# Substitutions in an antibody Fv against a bacterial AAA-type ATPase domain

Target, a bacterial ATPase AAA-type core domain-containing protein: MHIESISLKNFKSFRRAQMEGIPKFCVLVGANGTGKSTLFGVFDFLREALSSNLHTALVKAGGSRGFQEVKSRGAEGNIEIELKFREHDNAPLVTYFLEIGEDNGRPIVEREILKYRRGSGGQPWHFLDFSRGVGIRAGSHFVNEI

Starting Fv, heavy and light chains: VH: QVQLQESGPGLVKPSETLSLTCTVSGGSTSDRIKLWGWIRQPPGKGLEWIGSIDYDGDTNYNPSLKSRVTISVDTSKNQFSLKMNSMTAADTAVYYCARLTPVRTDSGELIGSDYFDYWGQGTLVTVSS VL: QSALTQPPSVSGAPGQRVAISCTGSSANFNDDNDAHWYQQLPRTAPKLLIYGNDKRASGVPDRFSGSQSGTSASLVITGLQPEDEADYFCQSWDNSLGADVFGTGTKVTVL

Co-folded model of the target and the binder:
């Protein structure tokens, strides 16, 4: 698996951060406290959210305050995470996107997308396109809220 | 309601570069599902797909035109654009911008068989000395 | 150069049924790709008519219907009306070209 892009909005110290064109061999350099551990913590957060639930992942990442601690201080809007990756060099590019909000003190999935472009045919397949509050939006989201 | 509007010069000299812009309103070029495309139609003839671009700048081009086409997107202006180098009289056509949307199945799955759901009104580009 | 093949023209009297064929290949019509149809009135932009083989776009009358089988797609107009006089184009992705392709176009004439 090779991650080619990471985009974050309102996640801990990252109000807005983007890394594109990430090579297979990548070295993060910087002083302690510059966000290196927060960046790697995104993957632990996603793993917990997908394997357990959103509430548990937020408490693990932000303590008892959960969403309020994980969301960037003073930020407007929801937490957003986007990953672009390939399973191997010739695999289709996969995009995963997750938007996390809060409703009456409960963390919620606002948007979740999983898509990939198939082979030489070129057109993307969308395995998941969840959007909260959009008409008769069929389907579900992968991340359980509780 | 999504609306698309082409803008740019209507006359281009042979060997010069065509530059067109499509302005999107009622929708967003930052949409992670939609694609934004260019199509042309020579007078009295059929439709030819030129290419498409997503919110993130990923492009697909018609292989017959790829060597001289560049499509770009500016999500901050809600616009996308077409540049086509080395124009000839054969490139005289009406140029359309359009949005592409994937088909959704009854179960709610998306299939990557995109269709052009909104079109601009078109702009005639004449290549003449 | 690969295009979806359509008859150049079809005609019918008001109230009659006309059908427009769109012939491609397994590179166009398969599990991943569908046929889509557009109506182009004189001196106007194309307008989406049918998508996903058989789904009508918003505001399209139910006298328009689409289908797909094998390597061919079909658009049927029943109860033909004078305002249906237009050019009709099919479209699909072509897996072998890696491109979107449009059909050669069919002019519908209402007699």
């Amino acid at each position: 698996m090779h991650i080619e892009s990471i985009s974050l909005k309102n996640f801990k110290s990252f109000r807005r951060a983007q890394m594109e064109g990430i090579p297979k061999f990548c070295v993060l350099v910087g002083a302690n406290g510059t966000g290196k551990s927060t960046l790697f913590g995104v993957f632990d957060f996603l793993r917990e959210a997908l394997s357990s639930n959103l509430h548990t992942a937020l408490v693990k990442a932000g303590g008892s305050r959960g969403f309020q601690e994980v969301k960037s201080r003073g930020a407007e809007g929801n937490i957003e995470i986007e990953l672009k990756f390939r399973e191997h060099d010739n695999a289709p590019l996969v995009t995963y996107f997750l938007e996390i909000g809060e409703d009456n003190g409960r963390p919620i999935v606002e948007r979740e997308i999983l898509k990939y472009r198939r082979g030489s045919g070129g057109q993307p397949w969308h395995f998941l396109d969840f959007s909260r509050g959009v008409g008769i939006r069929a389907g579900s989201h992968f991340v359980n809220e509780i | 309601q999504v609306q698309l509007q082409e803008s740019g010069p209507g006359l281009v000299k042979p060997s010069e570069t065509l530059s067109l812009t499509c302005t999107v309103s009622g929708g967003s070029t930052s949409d992670r599902i939609k694609l934004w495309g260019w199509i042309r139609q020579p007078p009295g003839k059929g439709l030819e797909w030129i290419g498409s671009i997503d919110y993130d700048g990923d492009t697909n081009y018609n292989p017959s035109l790829k060597s001289r086409v560049t499509i770009s997107v500016d999500t901050s202006k809600n616009q996308f654009s077409l540049k086509m180098n080395s124009m000839t009289a054969a490139d005289t056509a009406v140029y359309y911008c359009a949005r592409l949307t994937p088909v959704r199945t009854d179960s709610g799955e998306l299939i990557g068989s995109d269709y052009f759901d909104y079109w601009g009104q078109g702009t005639l580009v004449t290549v003449s000395s | 150069q690969s295009a979806l093949t359509q008859p150049p023209s079809v005609s019918g009297a008001p109230g009659q049924r006309v059908a427009i064929s769109c012939t491609g290949s397994s590179a166009n019509f398969n599990d991943d790709n569908d046929a889509h149809w557009y109506q182009q009135l004189p001196r106007t932009a194309p307008k989406l008519l049918i998508y996903g083989n058989d789904k009508r776009a918003s505001g399209v009358p139910d006298r328009f219907s689409g289908s797909q089988s094998g390597t061919s797609a079909s658009l049927v107009i029943t109860g033909l009306q004078p305002e249906d006089e237009a050019d009709y184009f099919c479209q699909s992705w072509d897996n072998s070209l890696g491109a979107d392709v449009f059909g050669t176009g069919t002019k519908v004439t209402v007699l």

The site was a sheet face on the target, including E82, K84, F97, I113 and K115, with the neighboring stretch from R118 to D129. Heavy CDR-H1 and CDR-H2 covered the sheet, while CDR-H3 and the light chain met that stretch. Residues are numbered sequentially along each chain, and those not marked heavy or light belong to the target.

Nothing was measured in the lab: every structure and outcome was a computed prediction. Each step altered the template, the best design so far, beginning with the starting Fv.

## Step 1: heavy I33T and N60D, light N95S

Heavy I33 rested on I113, H126 and D129, heavy N60 grazed R117 and G122, and light N95 had no lasting contact. The variant ranked about level with the template and was not kept. Heavy T33 held the same neighbors, suggesting that a smaller branched side chain could fit. Heavy D60 formed a salt bridge with R117, without a net gain for the set.

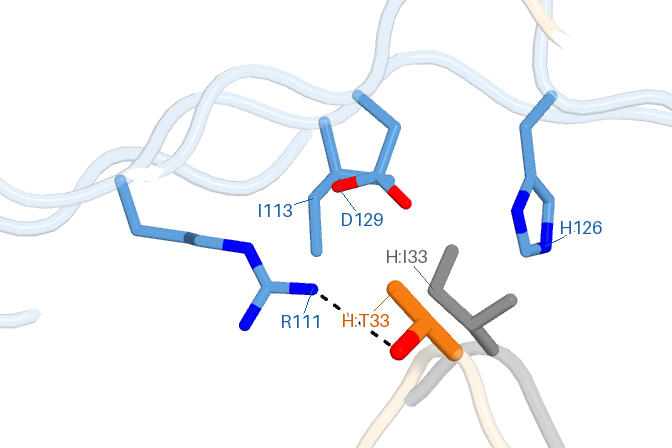
Heavy I33T near R111, I113, H126 and D129, with the old side chain gray, the new one orange and target residues blue. Throughout, dashed lines are the polar contacts of just the one model drawn; the text counts only contacts that most of the models share.

## Step 2: heavy I111F, G112L and S113Y

Heavy I111 brushed W125, while heavy G112 and S113 made backbone hydrogen bonds to P124 and Q123. This design was predicted to bind worse. Heavy L112 lay against W125, but both bonds were gone, and heavy F111 and Y113 contributed little contact. The added bulk may have pushed the loop backbone away from its partners.

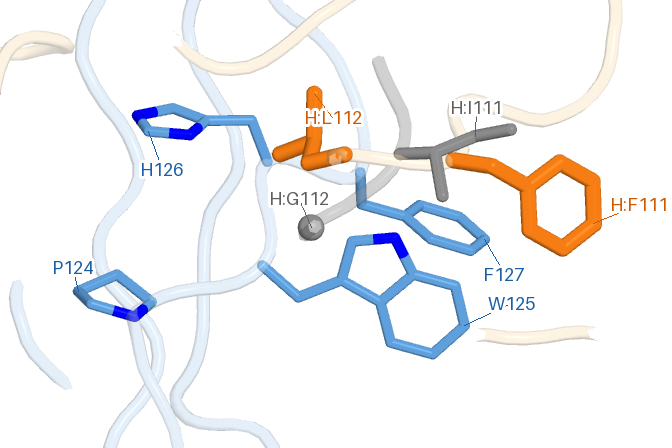
Heavy G112L and I111F near P124, W125, H126 and F127, with the old binder laid onto the new pose.

## Step 3: heavy I33V, Y55F and L110I

Heavy I33 sat on I113, H126 and D129, and heavy Y55 hydrogen-bonded to E82 and K84. Heavy L110 lay over H126 and D129, pairing its backbone with H126. Conservative as they looked, the substitutions ranked far lower and gave no reliable complex. Phenylalanine lacks tyrosine's hydroxyl and isoleucine branches closer to the backbone than leucine, but no single cause could be identified.

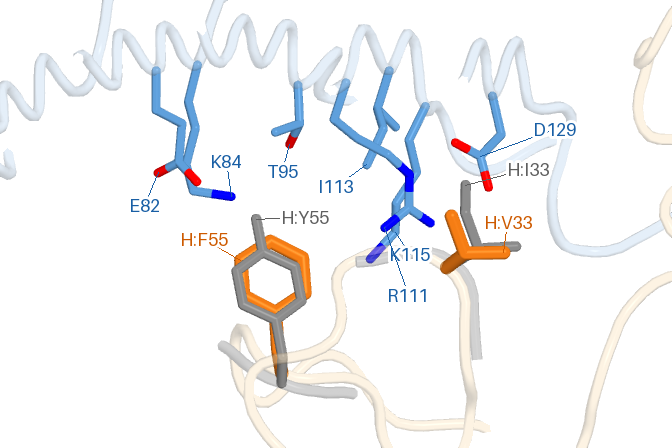
Heavy I33V and Y55F near E82, K84, I113, K115 and D129.

## Step 4: heavy R32F and I111W, light D100L

Heavy R32 formed a salt bridge with E82, lay across F97 and I113, and bonded to K115 through its backbone. Heavy I111 and light D100 only skimmed W125 and Q123, respectively. Predicted binding was much worse, and the pose was uncertain. Phenylalanine could cover hydrophobic surface but not pair with E82, a plausible part of the loss.

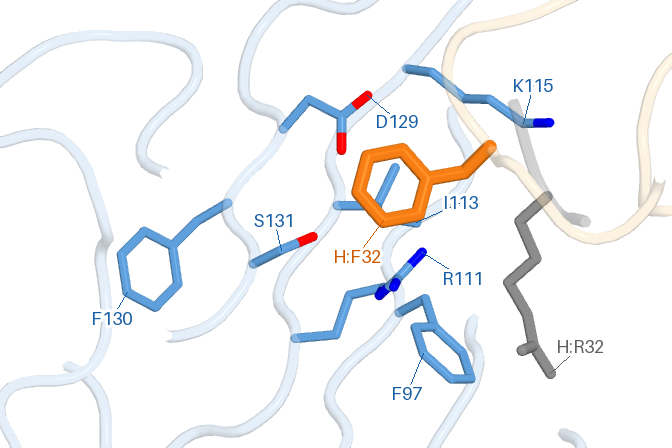
Heavy R32F near F97, R111, I113 and K115.

## Step 5: heavy I33E and N60Y, heavy G112A

Heavy I33 touched I113, H126 and D129, heavy N60 was just within reach of R117 and G122, and heavy G112 paired with the P124 backbone. The result ranked far below the template, with no dependable placement. Glutamate may have been repelled by D129, and even alanine could have restricted a backbone shape that glycine allowed.

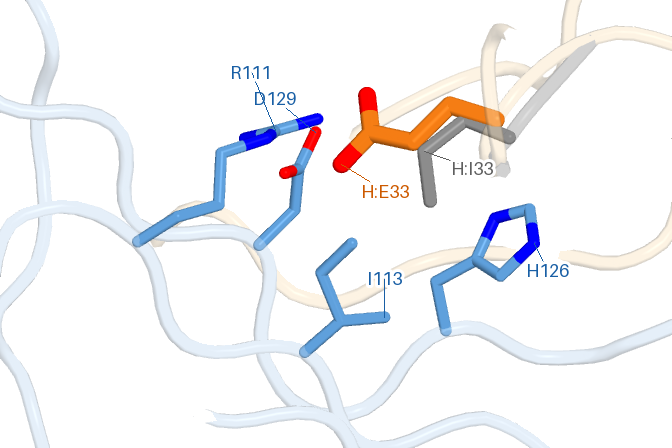
Heavy I33E near R111, I113, H126 and D129, with the variant laid onto the template's pose.

## Step 6: heavy G112H, light D32G and W93A

Heavy G112 bonded to P124, light D32 formed a salt bridge with R118, and light W93 covered G121 through Q123. The variant was predicted to bind far worse and could not be placed with confidence. Removing both light-chain side chains probably left the target loop unsupported, although the glycine replacement could also have mattered.

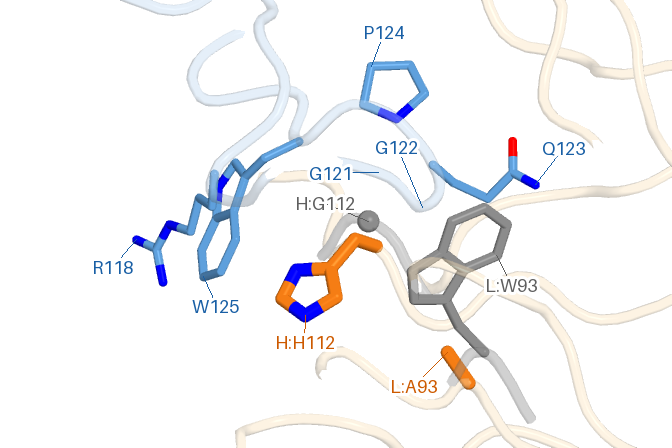
Heavy G112H and light W93A near R118 and G121 through W125.

## Step 7: heavy I33R, R104P and D114R

Heavy I33 lay against I113, H126 and D129, heavy R104 was paired with D129, and heavy D114 grazed Q123. Ranking dropped sharply, leaving no trustworthy structure. Proline removed the positive partner of D129 and may have bent CDR-H3, while heavy R33 was perhaps too long for its place.

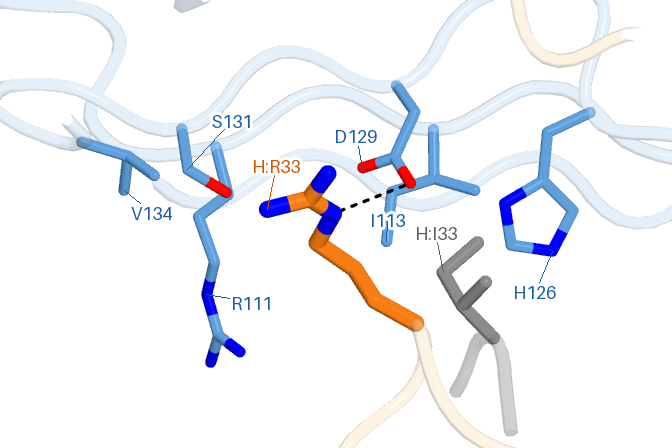
Heavy I33R near R111, I113, H126 and D129.

## Step 8: heavy D56R, P102L and L110R

Heavy D56 formed a salt bridge with K84, though it also sat near the like charges of E20 and E82. Heavy P102 and L110 both leaned on H126. This combination ranked much lower, and its pose was unresolved. The charge reversal may have set arginine against K84, and the other two substitutions could have disturbed the fit of CDR-H3.

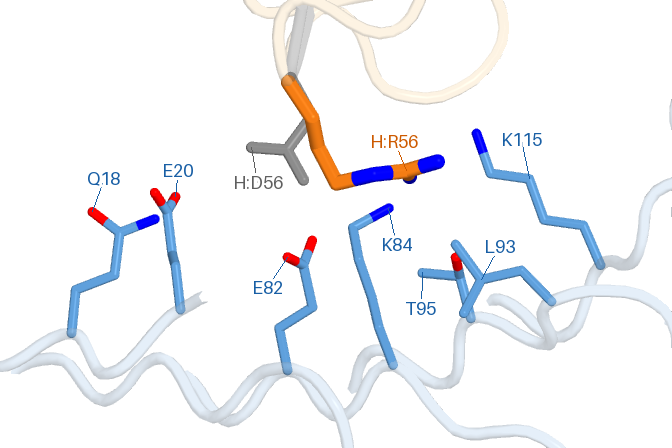
Heavy D56R near E20, E82, K84 and K115, with the variant laid onto the template's pose.

## Step 9: heavy T29V, R104K and L110Q

Heavy T29 had no persistent contact, heavy R104 paired with D129, and heavy L110 touched H126 and D129. The design was predicted to bind better and became the template.

Heavy K104 kept the salt bridge and also packed against D129. Heavy Q110 retained the backbone pairing with H126, added hydrogen bonds to that residue and reached W125. Heavy V29 stayed off the target, and heavy D54 gained a salt bridge with K115. Glutamine's amide seemed well suited to the polar groups of this strand, though its effect was not isolated.

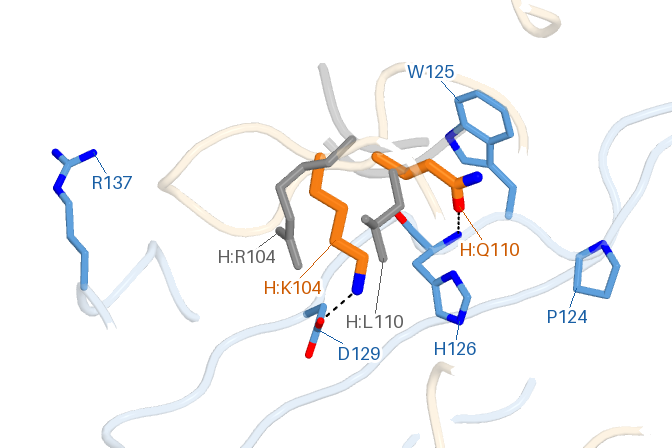
Heavy L110Q and R104K near W125, H126 and D129.

## Step 10: heavy R32F and D54K, light D94N

Heavy R32 paired with E82 and covered F97 and I113, heavy D54 paired with K115, and light D94 skimmed G121. Against the new template, the variant ranked far lower, with no credible complex. The likely costs were two lost salt bridges and a lysine facing K115.

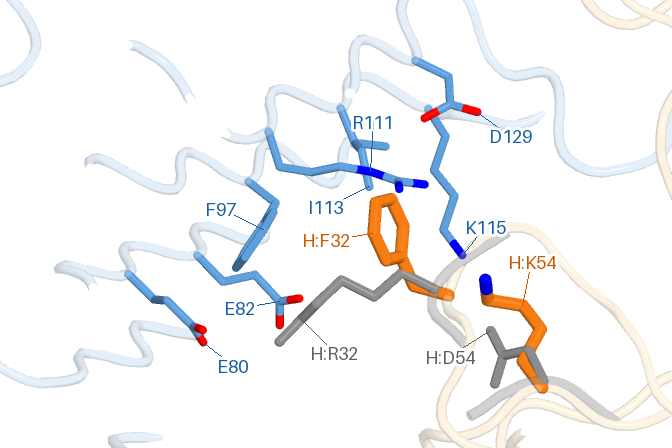
Heavy R32F and D54K near E82, F97, I113 and K115, with the variant laid onto the template's pose.

## Step 11: heavy Y55Q and G108R, light D32A

Heavy Y55 hydrogen-bonded to E82, and heavy G108 lightly touched H126, L128 and D129. Light D32 held R118 in a salt bridge and contacted W125. Binding was predicted to be far worse, and no clear pose emerged. Alanine could not pair with R118, and arginine may have crowded the space beside the target strand.

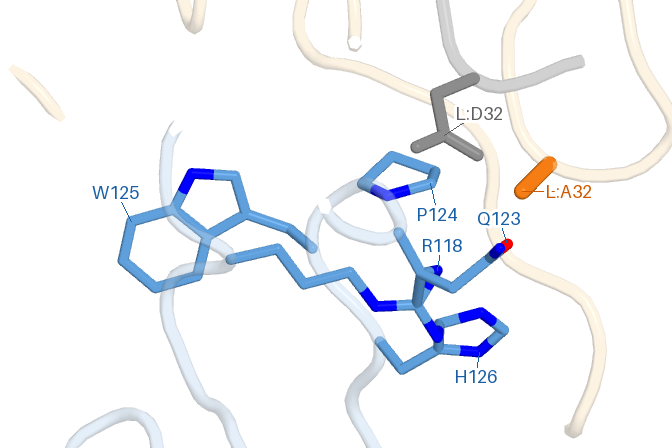
Light D32A near R118, Q123, P124 and W125.

## Step 12: heavy D114L, light D32R and N95R

Heavy D114 contacted Q123, with a hydrogen bond from its backbone. Light D32 paired with R118, and light N95 brushed S120 through G122. The variant ranked lower. Its pose shifted, with light R32 close to the like charge of R118 and light R95 off the target. Heavy L114 touched Q123 without the bond, and heavy Q110 lost hydrogen bonds to H126. Repulsion at R118 was a reasonable explanation.

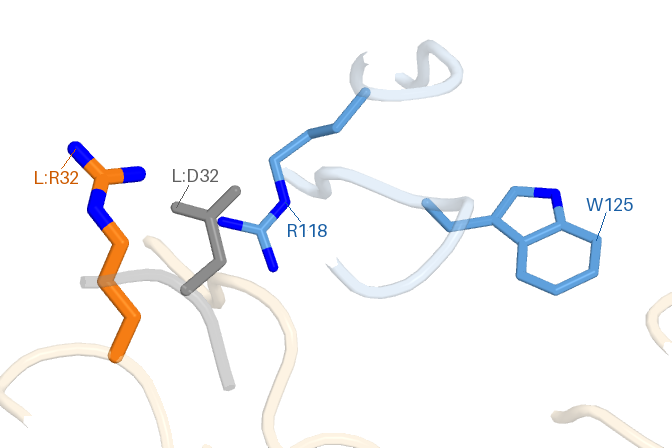
Light D32R near R118 and W125.

## Step 13: heavy Q110L, light W93N and N95T

Heavy Q110 bonded to W125 and H126. Light W93 bonded to the G121 backbone and covered G122 and Q123, while light N95 grazed the same loop. The design was predicted to bind much worse, with too uncertain a pose to read contacts. Since the starting Fv had accommodated heavy L110, loss of the broad tryptophan ring was the stronger suspect.

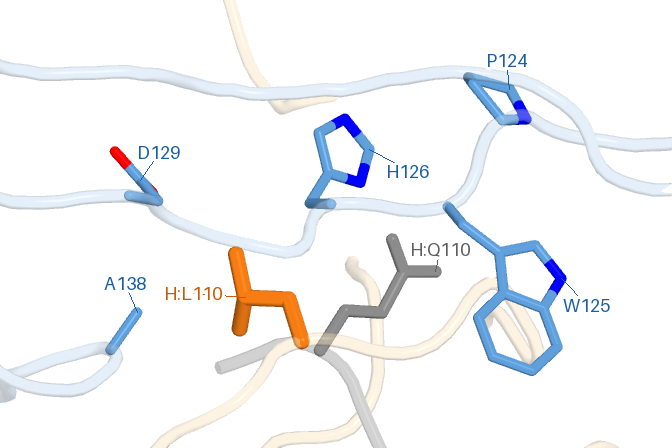
Heavy Q110L near P124, W125, H126 and D129.

## Step 14: heavy N60D, light D31K

Heavy N60 hydrogen-bonded to R117, and light D31 had no regular target contact. The pair ranked higher and was carried forward. Heavy D60 turned the hydrogen bond into a salt bridge, while light K31 remained off the target. Charge pairing probably helped, but the same bridge had brought no net gain in step 1, so the accompanying residues apparently mattered too.

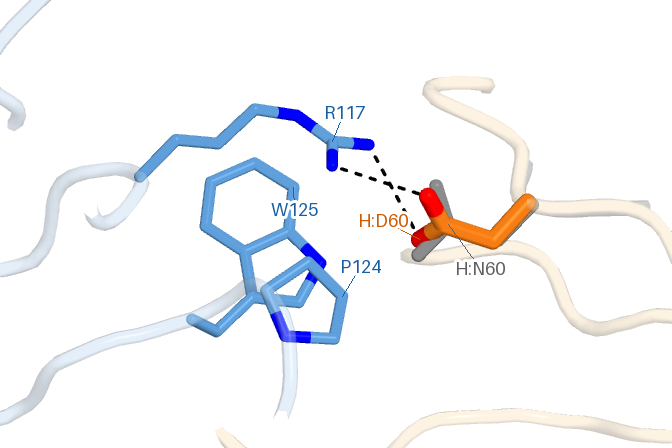
Heavy N60D near R117, P124 and W125.

## Step 15: heavy Y55L, D106N and D114E

Heavy Y55 hydrogen-bonded to E82 and K84, heavy D106 skimmed G135 and I136, and heavy D114 only just reached Q123. Predicted binding improved, and this became the template.

Heavy E114 packed against Q123 and bonded to it through its backbone. Heavy L55 and N106 made only glancing contacts, with K115 and I136. Heavy D56 no longer sat close to the like charge of E82, but heavy D58 lost a salt bridge with R117. These mixed changes did not clearly explain the gain, though they showed that the tyrosine's bonds were dispensable here.

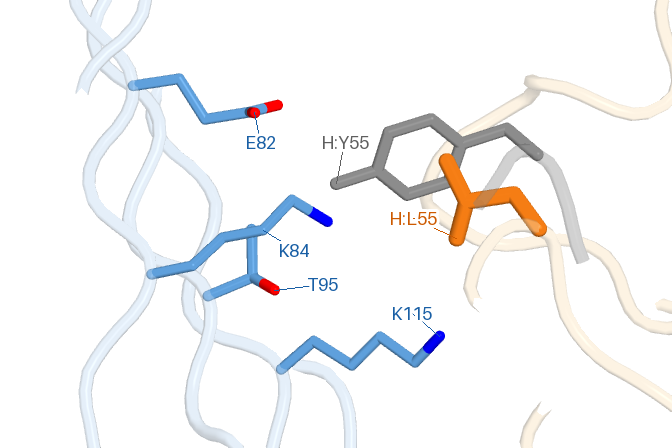
Heavy Y55L near E82, K84, T95 and K115.

## The final design and the target's preferences

The best design, from step 15, ranked far higher than the start and had a confidently modelled interface. It carried heavy T29V, Y55L, N60D, R104K, D106N, L110Q and D114E, plus light D31K.

Final sequence: VH: QVQLQESGPGLVKPSETLSLTCTVSGGSVSDRIKLWGWIRQPPGKGLEWIGSIDLDGDTDYNPSLKSRVTISVDTSKNQFSLKMNSMTAADTAVYYCARLTPVKTNSGEQIGSEYFDYWGQGTLVTVSS VL: QSALTQPPSVSGAPGQRVAISCTGSSANFNKDNDAHWYQQLPRTAPKLLIYGNDKRASGVPDRFSGSQSGTSASLVITGLQPEDEADYFCQSWDNSLGADVFGTGTKVTVL

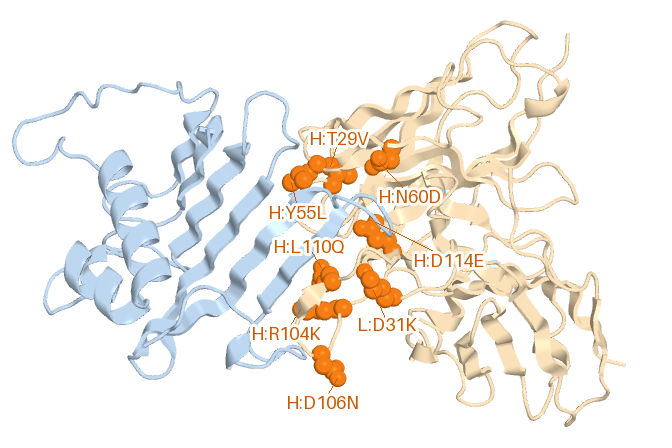
The final complex, with the target pale blue, the binder pale orange and side chains that differ from the start as orange spheres.

The predictions favored matched charges across the site. Acidic heavy D54, D56 and D60 met K115, K84 and R117, and light D32 met R118. Basic heavy R32 and K104 met E82 and D129.

They also favored a compact, uncharged side chain at heavy 33 against I113, and a broad ring at light 93 over G122 through P124. CDR-H3 followed the target backbone, with heavy G108 bonded to D129 and heavy Q110 now bonded to F127. Glycine at heavy 112, glutamine at heavy 110 and an acidic residue at heavy 114 accompanied the best results.

Designs that removed or reversed the paired charges, replaced light W93 or enlarged heavy G112 all ranked lower, making these the changes to avoid. Because substitutions always came in groups, the support for any single position remained an inference.